The target is the UPF0145 protein llmg_1596 from Lactococcus lactis subsp. cremoris.

Target sequence: MDDMLIVTTNEVAGYRIVEVYGEVFGLTTRSRNLFSSAGQQMKTVVGGEINGYTKLQHDTRETSIGRMKEEAKAKGANAIVAMRFDSSTFQNIDSVAAYGTAVKIEKI

Starting minibinder sequence: HNNLSMAELMQLGIKLMSKDERRAIKKAAEEAQEIFEEVFEEDGEIAEEGMSEEDISETSEKVRAAMAQADNVFAKLLTKQARRIQRKLNQ

Folding the sequences together gives this model.
């Protein structure tokens, strides 16, 4: 996703909102048991290789942002404002959402 | 009066999943676990000899791919439920 501007503010300085497409979000999930098991076993097998394991730890925030961007782009947006993350834990499932308002902005 | 937080929406989405959806998620998690067990059984002997960076990266990618596969199933189903809930709240 190349030129999708994302901000946590309701506006983008120097731009005006010319169209609002509504809320978009991207979700990721993981099982706590599965993730904990994978992490423990990898540490044992690779002898504590931290760089390899760190790359293994999925950046759920980045994945959620990517899924949110895809929805916004499909709606015709060039920006997302009021972006937030939220997380939830329920029944051993961890979920992370990136969400915001998909808009079209133009320079003032 | 129909403003669920995103966290509440995710929790409700999980709560409202059908038996078939829960079975699909469980199956995806079991498949990922089987991949972990297979990968770690094959690569456990390599760790004693000192794995190359490429071997470690390949093992890490296999595990990451398995995690992504399970996530794709659950995230897709949860997204569908979240959208369904939002539509009902807006009527």
């Amino acid at each position: 996703m190349d030129d999708m501007l994302i901000v946590t503010t309701n506006e983008v300085a120097g731009y005006r909102i010319v169209e609002v497409y509504g809320e978009v979000f991207g979700l990721t999930t993981r099982s706590r048991n599965l993730f904990s098991s994978a992490g423990q076993q990898m540490k044992t097998v690779v002898g504590g290789e931290i760089n390899g394991y760190t790359k293994l730890q999925h950046d759920t925030r980045e994945t959620s942002i990517g899924r949110m961007k895809e929805e916004a782009k499909a709606k015709g947006a060039n920006a997302i404002v009021a972006m937030r993350f939220d997380s939830s834990t329920f029944q051993n499932i961890d979920s992370v959402a990136a969400y915001g308002t998909a808009v079209k902005i133009e320079k003032i | 009066h129909n403003n669920l937080s995103m966290a509440e929406l995710m929790q409700l989405g999980i709560k409202l999943m059908s038996k078939d959806e829960r079975r699909a998620i469980k199956k995806a998690a079991e498949e990922a676990q089987e991949i972990f067990e297979e990968v770690f059984e094959e690569d456990g002997e390599i760790a004693e000899e000192g794995m190359s960076e490429e071997d470690i990266s390949e093992t890490s990618e296999k595990v990451r791919a398995a995690m992504a596969q399970a996530d794709n199933v659950f995230a897709k189903l949860l997204t569908k439920q979240a959208r369904r809930i939002q539509r009902k709240l807006n009527q």

All structures and effects on binding described here are computed, and none has been tested by experiment.

The swap Q11L is predicted to strongly disfavor complex formation relative to the starting design. Q11, on the binder's first helix, hydrogen-bonds to target S88, and with leucine in its place the binder has no reliable placement on the target. A leucine side chain cannot form hydrogen bonds, so the loss of polarity is a plausible cause. The starting design is retained.

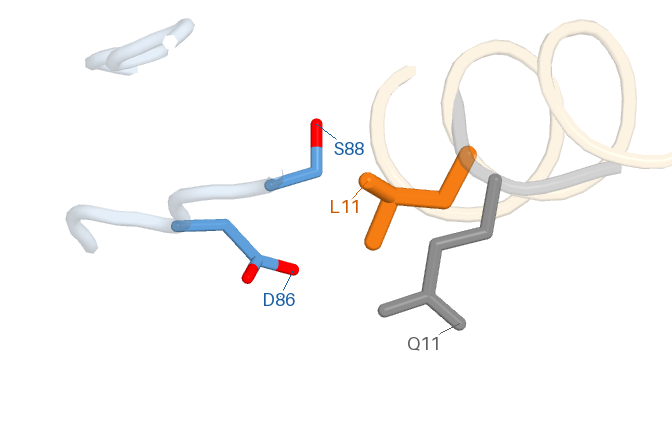
Q11L near target D86 and S88, with the old binder laid onto the new pose, the old side chain in gray, the new one in orange and target residues in blue. Each close-up shows one of several predicted models, with close polar atoms joined by dashes; the description keeps to bonds found in a majority of the models.

Consider A7H+S60L, which worsens predicted binding. On helix 1, H7 keeps alanine's backbone hydrogen bond to target D86 and adds contacts with S87 and S88, while L60 on helix 3 rests against target M42 and L56. However, binder A32 and F36 lose contact with target L34. The larger side chains may shift the binder's seating, though neither can be blamed alone, and both are dropped.

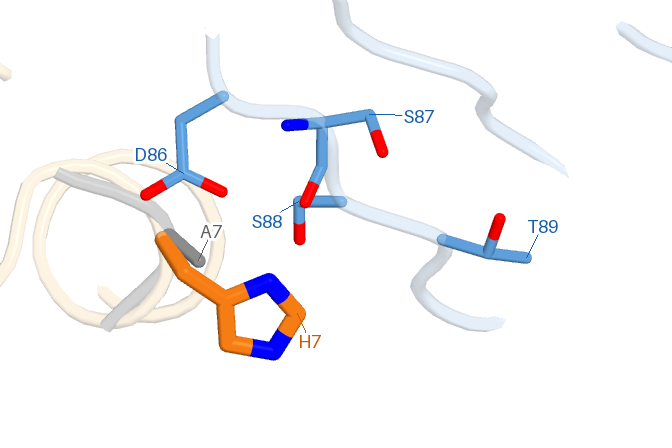
A7H with target D86, S87, S88 and T89.

Modeled affinity following A75L turns out far lower. A75, on helix 3, only grazes target L27, T28, T29 and R67, and the leucine variant yields no well-defined complex. Such light contact need not imply spare room: the helix probably lies too close to the target strand here to admit a leucine. Alanine stays.

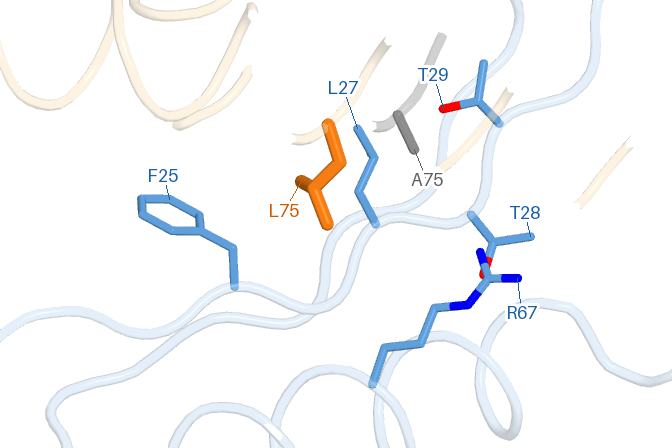
A75L with target F25, L27, T28, T29 and R67.

Introducing A7I+G44E into the binder sharply decreases its predicted affinity, and the pair is set aside. The backbone of binder A7 hydrogen-bonds to target D86, whereas G44 on helix 2 has no lasting target contact. The variant cannot be placed with confidence. Crowding at position 7 would also fit the histidine result, but each of those swaps comes with a second change.

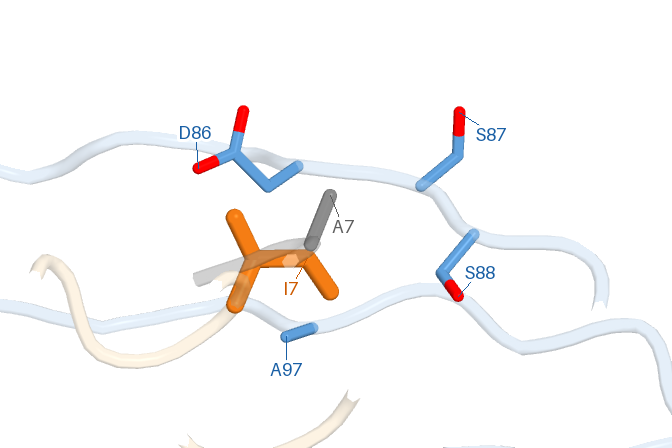
A7I with target D86, S87, S88 and A97.

Q33I is expected to disfavor complex formation by a wide margin. Q33, on helix 2, lies against target L34, which might seem to invite a hydrophobic replacement, yet isoleucine leaves the binding geometry uncertain. Its branching near the backbone may fit poorly, or the glutamine amide may matter; the contacts do not settle this. Glutamine is kept.

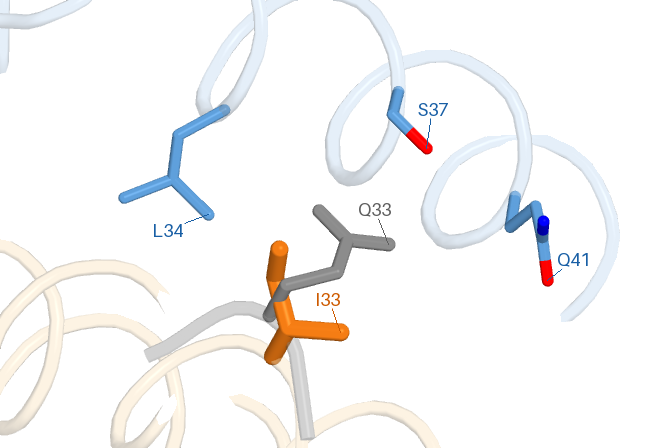
Q33I with target L34, S37 and Q41.

Consider A29E, which greatly improves predicted binding. Alanine at this helix 2 position scarcely reaches target L34, whereas the longer glutamate lies against it. Binder Q33 also gains a hydrogen bond to target S37, and binder Q11 and I56 meet target F90 and K55, respectively, although binder M10 and D71 give up some contacts. Glutamate's methylene groups probably cover the leucine while its carboxylate remains in polar surroundings. This variant becomes the best design so far.

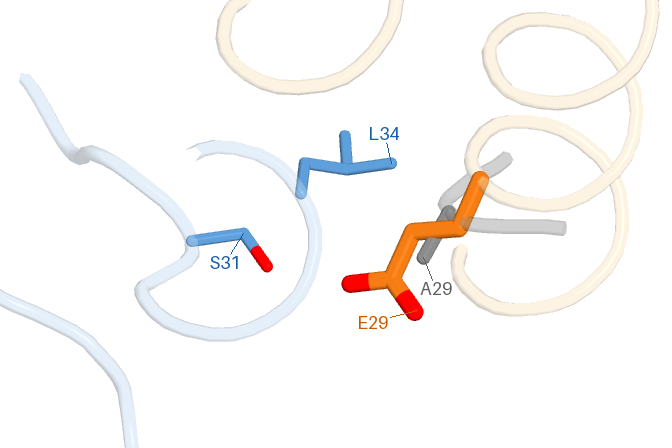
A29E with target S31 and L34.

Computed affinity following A70F is essentially unchanged from the best design so far. On helix 3, the ring extends alanine's faint contact with target L34 to a patch formed by R30, S31 and L34. Meanwhile, binder Q33 parts from target L34, and binder I56 and S60 from target K55. Gains and losses may cancel, and this variant is not adopted.

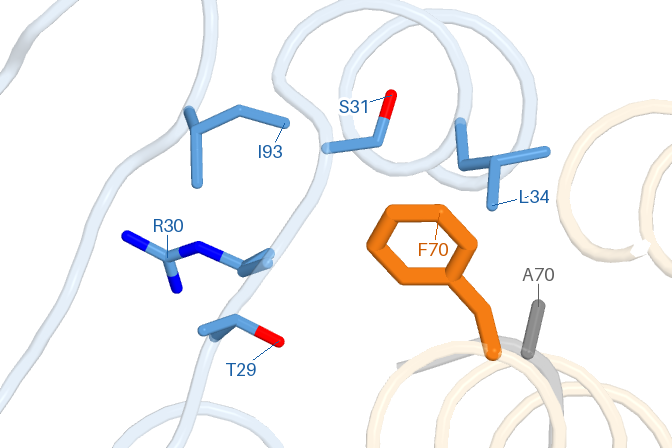
A70F with target T29, R30, S31, L34 and I93.

Introducing S60V+A70F increases the binder's predicted affinity. On helix 3, V60 trades serine's contact with target K55 for one with the hydrophobic M42, and F70 sits against target S31, L34 and I93. Binder D71 also regains contact with target T28 and hydrogen-bonds to both the backbone and side chain of T29. Since A70F alone makes little difference, the valine appears to supply the benefit, either independently or in concert with the ring. Both swaps join A29E in the best design so far.

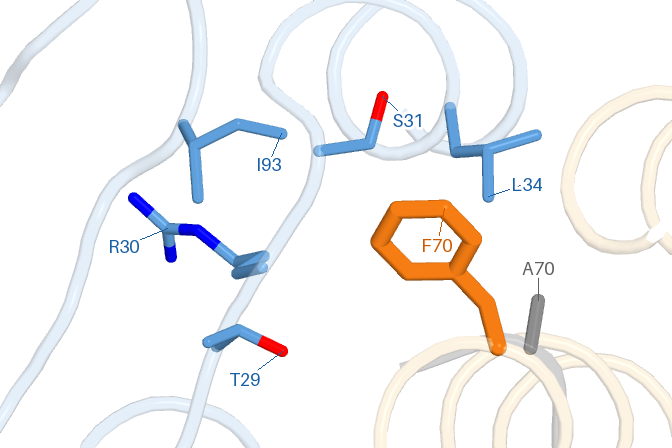
A70F, in the variant that also carries S60V, with target T29, R30, S31, L34 and I93.

Q11L+S57E+R64E is predicted to disfavor complex formation severely. Binder L11 still touches target F90 but cannot make glutamine's hydrogen bond to target S88. On helix 3, position 57 remains without a stable partner, while E64 hydrogen-bonds to the backbone of target Q57 where arginine only brushes K55 and L56. Q11L is the leading suspect because it is also harmful alone. The variant is discarded.

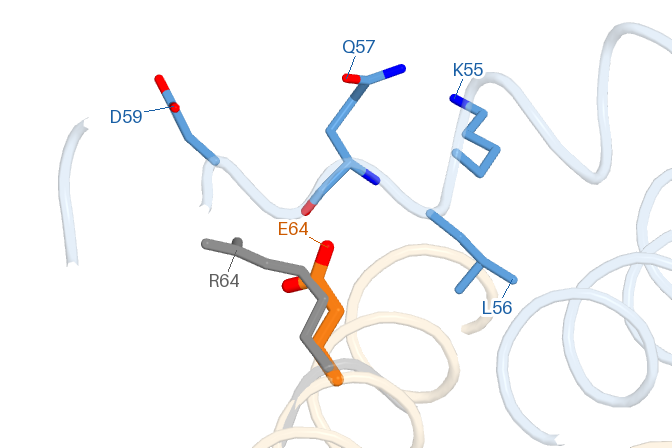
R64E with target K55, L56, Q57 and D59.

Consider I14M+F36I, which leaves modeled binding about where it is. M14 on helix 1 preserves the hydrophobic contacts with target F90 and I93 but not the one with Q91. The smaller I36 on helix 2 keeps target A38 and loses L34. New contacts from binder A7 and M10 to target S88 may offset these losses and that of binder Q11's hydrogen bond. The best design so far stands.

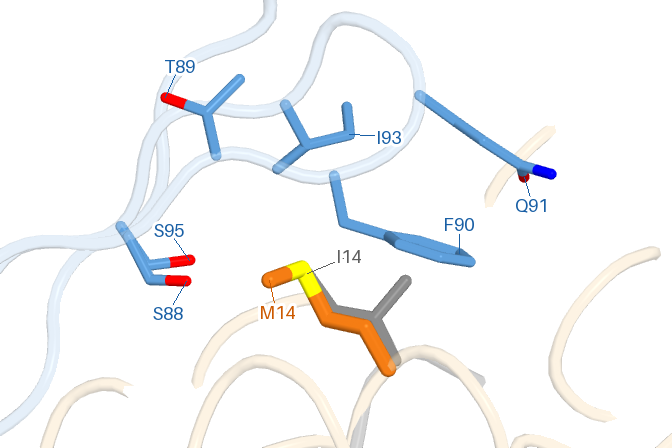
I14M with target S88, T89, F90, Q91, I93 and S95.

Predicted affinity following M10W turns out much lower. M10 on helix 1 nestles among target strand residues L27, S87, S95, V96 and A97. Tryptophan keeps only L27 and A97 of these and reaches F25, while binder M6 loses target F25 and A97, and binder A7 its bond to target D86. The rigid indole seems to displace its neighbors at a site that suits a flexible chain, so methionine remains.

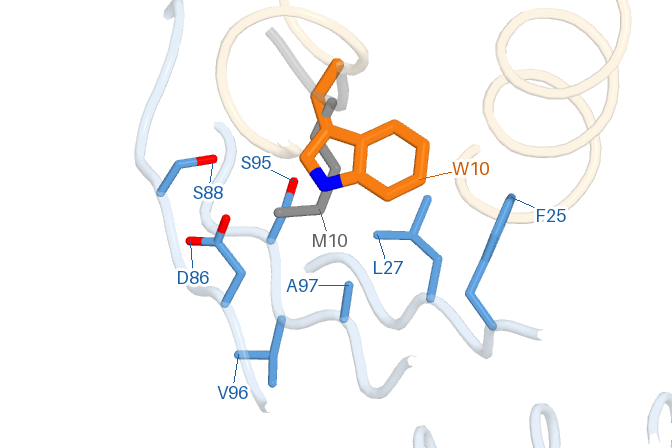
M10W with target F25, L27, D86, S88, S95, V96 and A97.

Introducing R64D+L78Y into helix 3 greatly decreases the expected affinity. Binder R64 skims target K55 and L56, and binder L78 makes a hydrophobic contact with target L27; after the swaps, no dependable arrangement of the complex emerges. Tyrosine may be too bulky, and aspartate is a poor helix former, but their effects cannot be separated. Neither is kept.

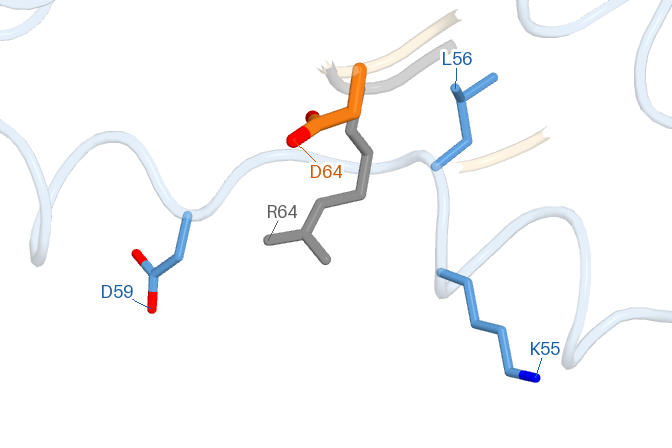
R64D with target K55, L56 and D59.

S57E likely leaves complex formation unaffected, according to the predictions. Neither serine nor glutamate at this helix 3 position engages the target consistently. A hydrogen bond from binder E29 to target N33 and a salt bridge from binder E53 to target K55 appear without evident benefit. The swap is not carried forward, and its neutrality suggests that it plays little part in the earlier triple variant.

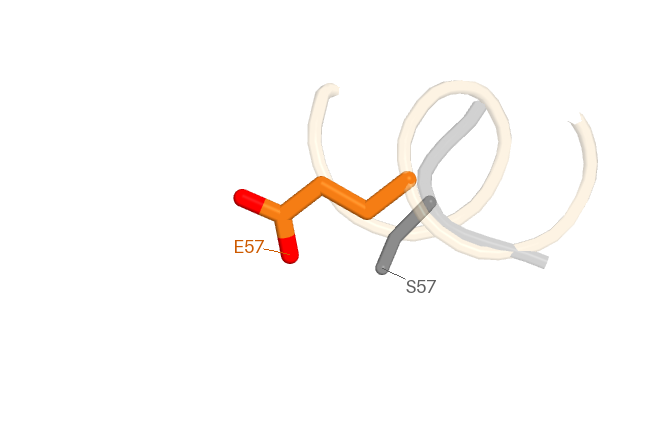
S57E, with no target residue near enough to be drawn.

Consider I14W+F40Q, which weakens predicted binding. W14 on helix 1 retains target F90 and Q91 but loses I93. On helix 2, F40 spans target Q41, M42 and V45, whereas glutamine reaches only Q41. Both swaps thus surrender hydrophobic contact, which probably outweighs a new hydrogen bond from binder D43 to target Q41. The pair is dropped.

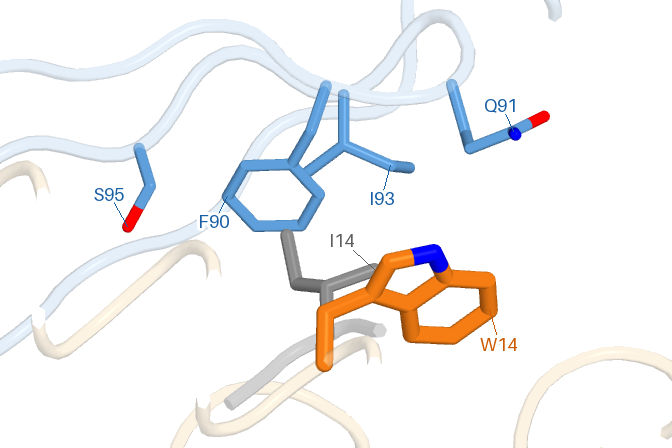
I14W with target F90, Q91, I93 and S95.

Modeled affinity following I14M+D43A+F74V turns out slightly higher. Binder M14 again lies against target F90 and I93. A43 on helix 2 meets target V45, where aspartate has no steady partner, and V74 on helix 3 keeps target T29 while giving up phenylalanine's contact with I93. Removing a charge beside a nonpolar patch may help, but the small gain cannot be assigned to any single swap. All three enter the best design so far.

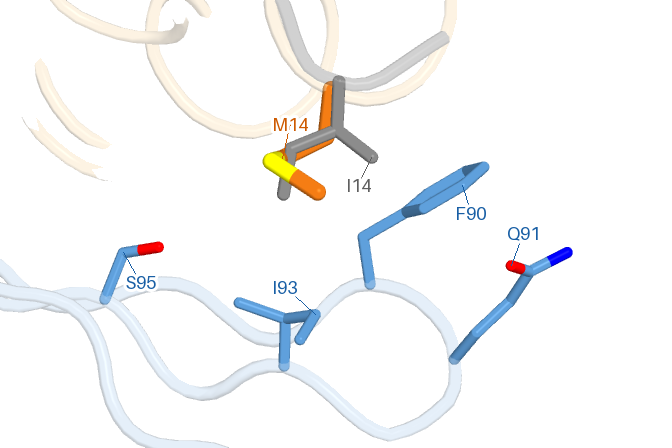
I14M with target F90, Q91, I93 and S95.

S5T+D71E+R83M is expected to disfavor complex formation. Binder position 5, in a loop, loses only a marginal contact with target D86. On helix 3, lengthening D71 to glutamate keeps it near target T29 but alters its hydrogen bonding there and breaks the salt bridge to target R67. Binder M83 still touches target F25 but lacks arginine's salt bridge to target E71. The lost charge pairs are a plausible joint cause, and the swaps are not retained.

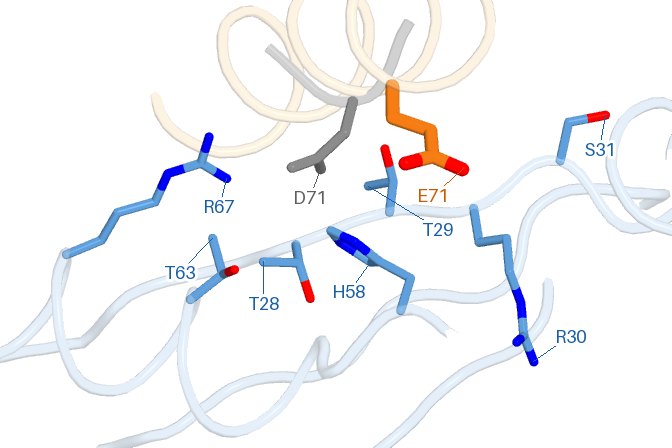
D71E with target T28, T29, R30, S31, H58, T63 and R67.

Introducing M10Q+L78N into the binder decreases its computed affinity. Q10 hydrogen-bonds to the backbone of target D86 and V96 but forfeits methionine's close fit against S87, V96 and A97. Binder N78 still meets target L27, now with a polar amide, and binder D71 loses a hydrogen bond to target T29. Stripping water from amides at a largely nonpolar surface probably costs more than the new bonds repay, and this variant is set aside.

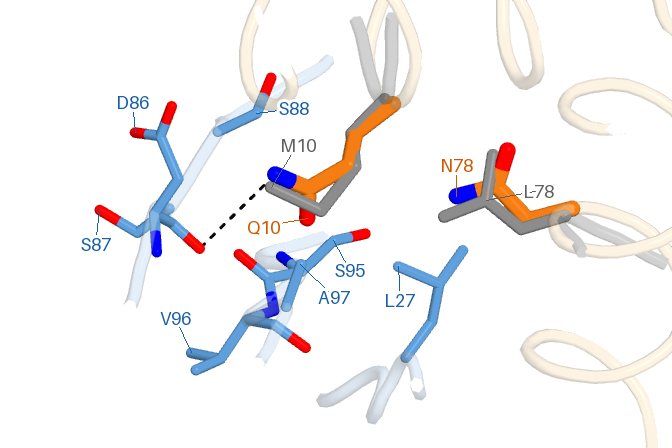
M10Q+L78N with target L27, D86, S87, S88, S95, V96 and A97.

The best design overall carries I14M+A29E+D43A+S60V+A70F+F74V. It has a confidently modeled interface and is predicted to bind far better than the starting design.

Final sequence: HNNLSMAELMQLGMKLMSKDERRAIKKAEEEAQEIFEEVFEEAGEIAEEGMSEEDISETVEKVRAAMAQFDNVVAKLLTKQARRIQRKLNQ

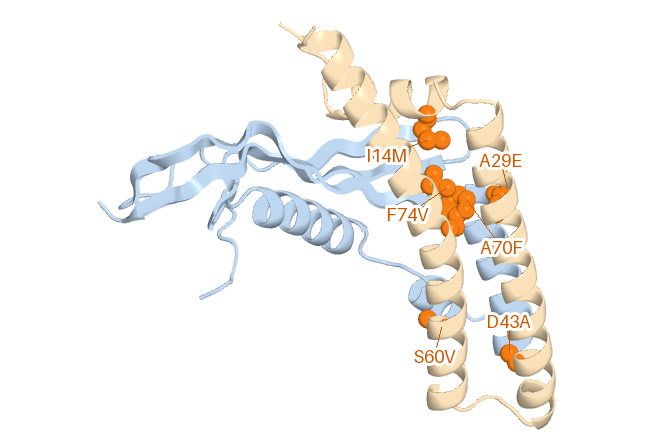
The whole final complex, with the target in pale blue, the binder in pale orange and the side chains that differ from the start as orange spheres.

Against this target, the predictions favor a binder that covers both the strands and the helical surface with hydrophobic side chains of matching size. On the strands, binder M6, M10 and L78 cover the patch around target F25, L27 and A97, and isoleucine or methionine at binder position 14 meets target F90 and I93. On the helical surface, binder F36, F40 and V60 cover target L34, A38, M42 and V45, with F70 accommodated beside them. Among polar residues, the clearest preference is for glutamate at binder position 29, which in the final model lies against target L34 and hydrogen-bonds to S31, N33 and N92. The predictions also favor glutamine at binder positions 11 and 33 and, less certainly, the salt bridges from binder D71 to target R67 and from binder R83 to target E71.

Single swaps are predicted to do most harm when they put leucine at binder position 11, isoleucine at 33, or added bulk at 10 or 75. The evidence from combined swaps is weaker, but it argues against enlarging position 7, placing an acid at 64, introducing large aromatics at 14 or 78, or making 10, 40 or 78 polar.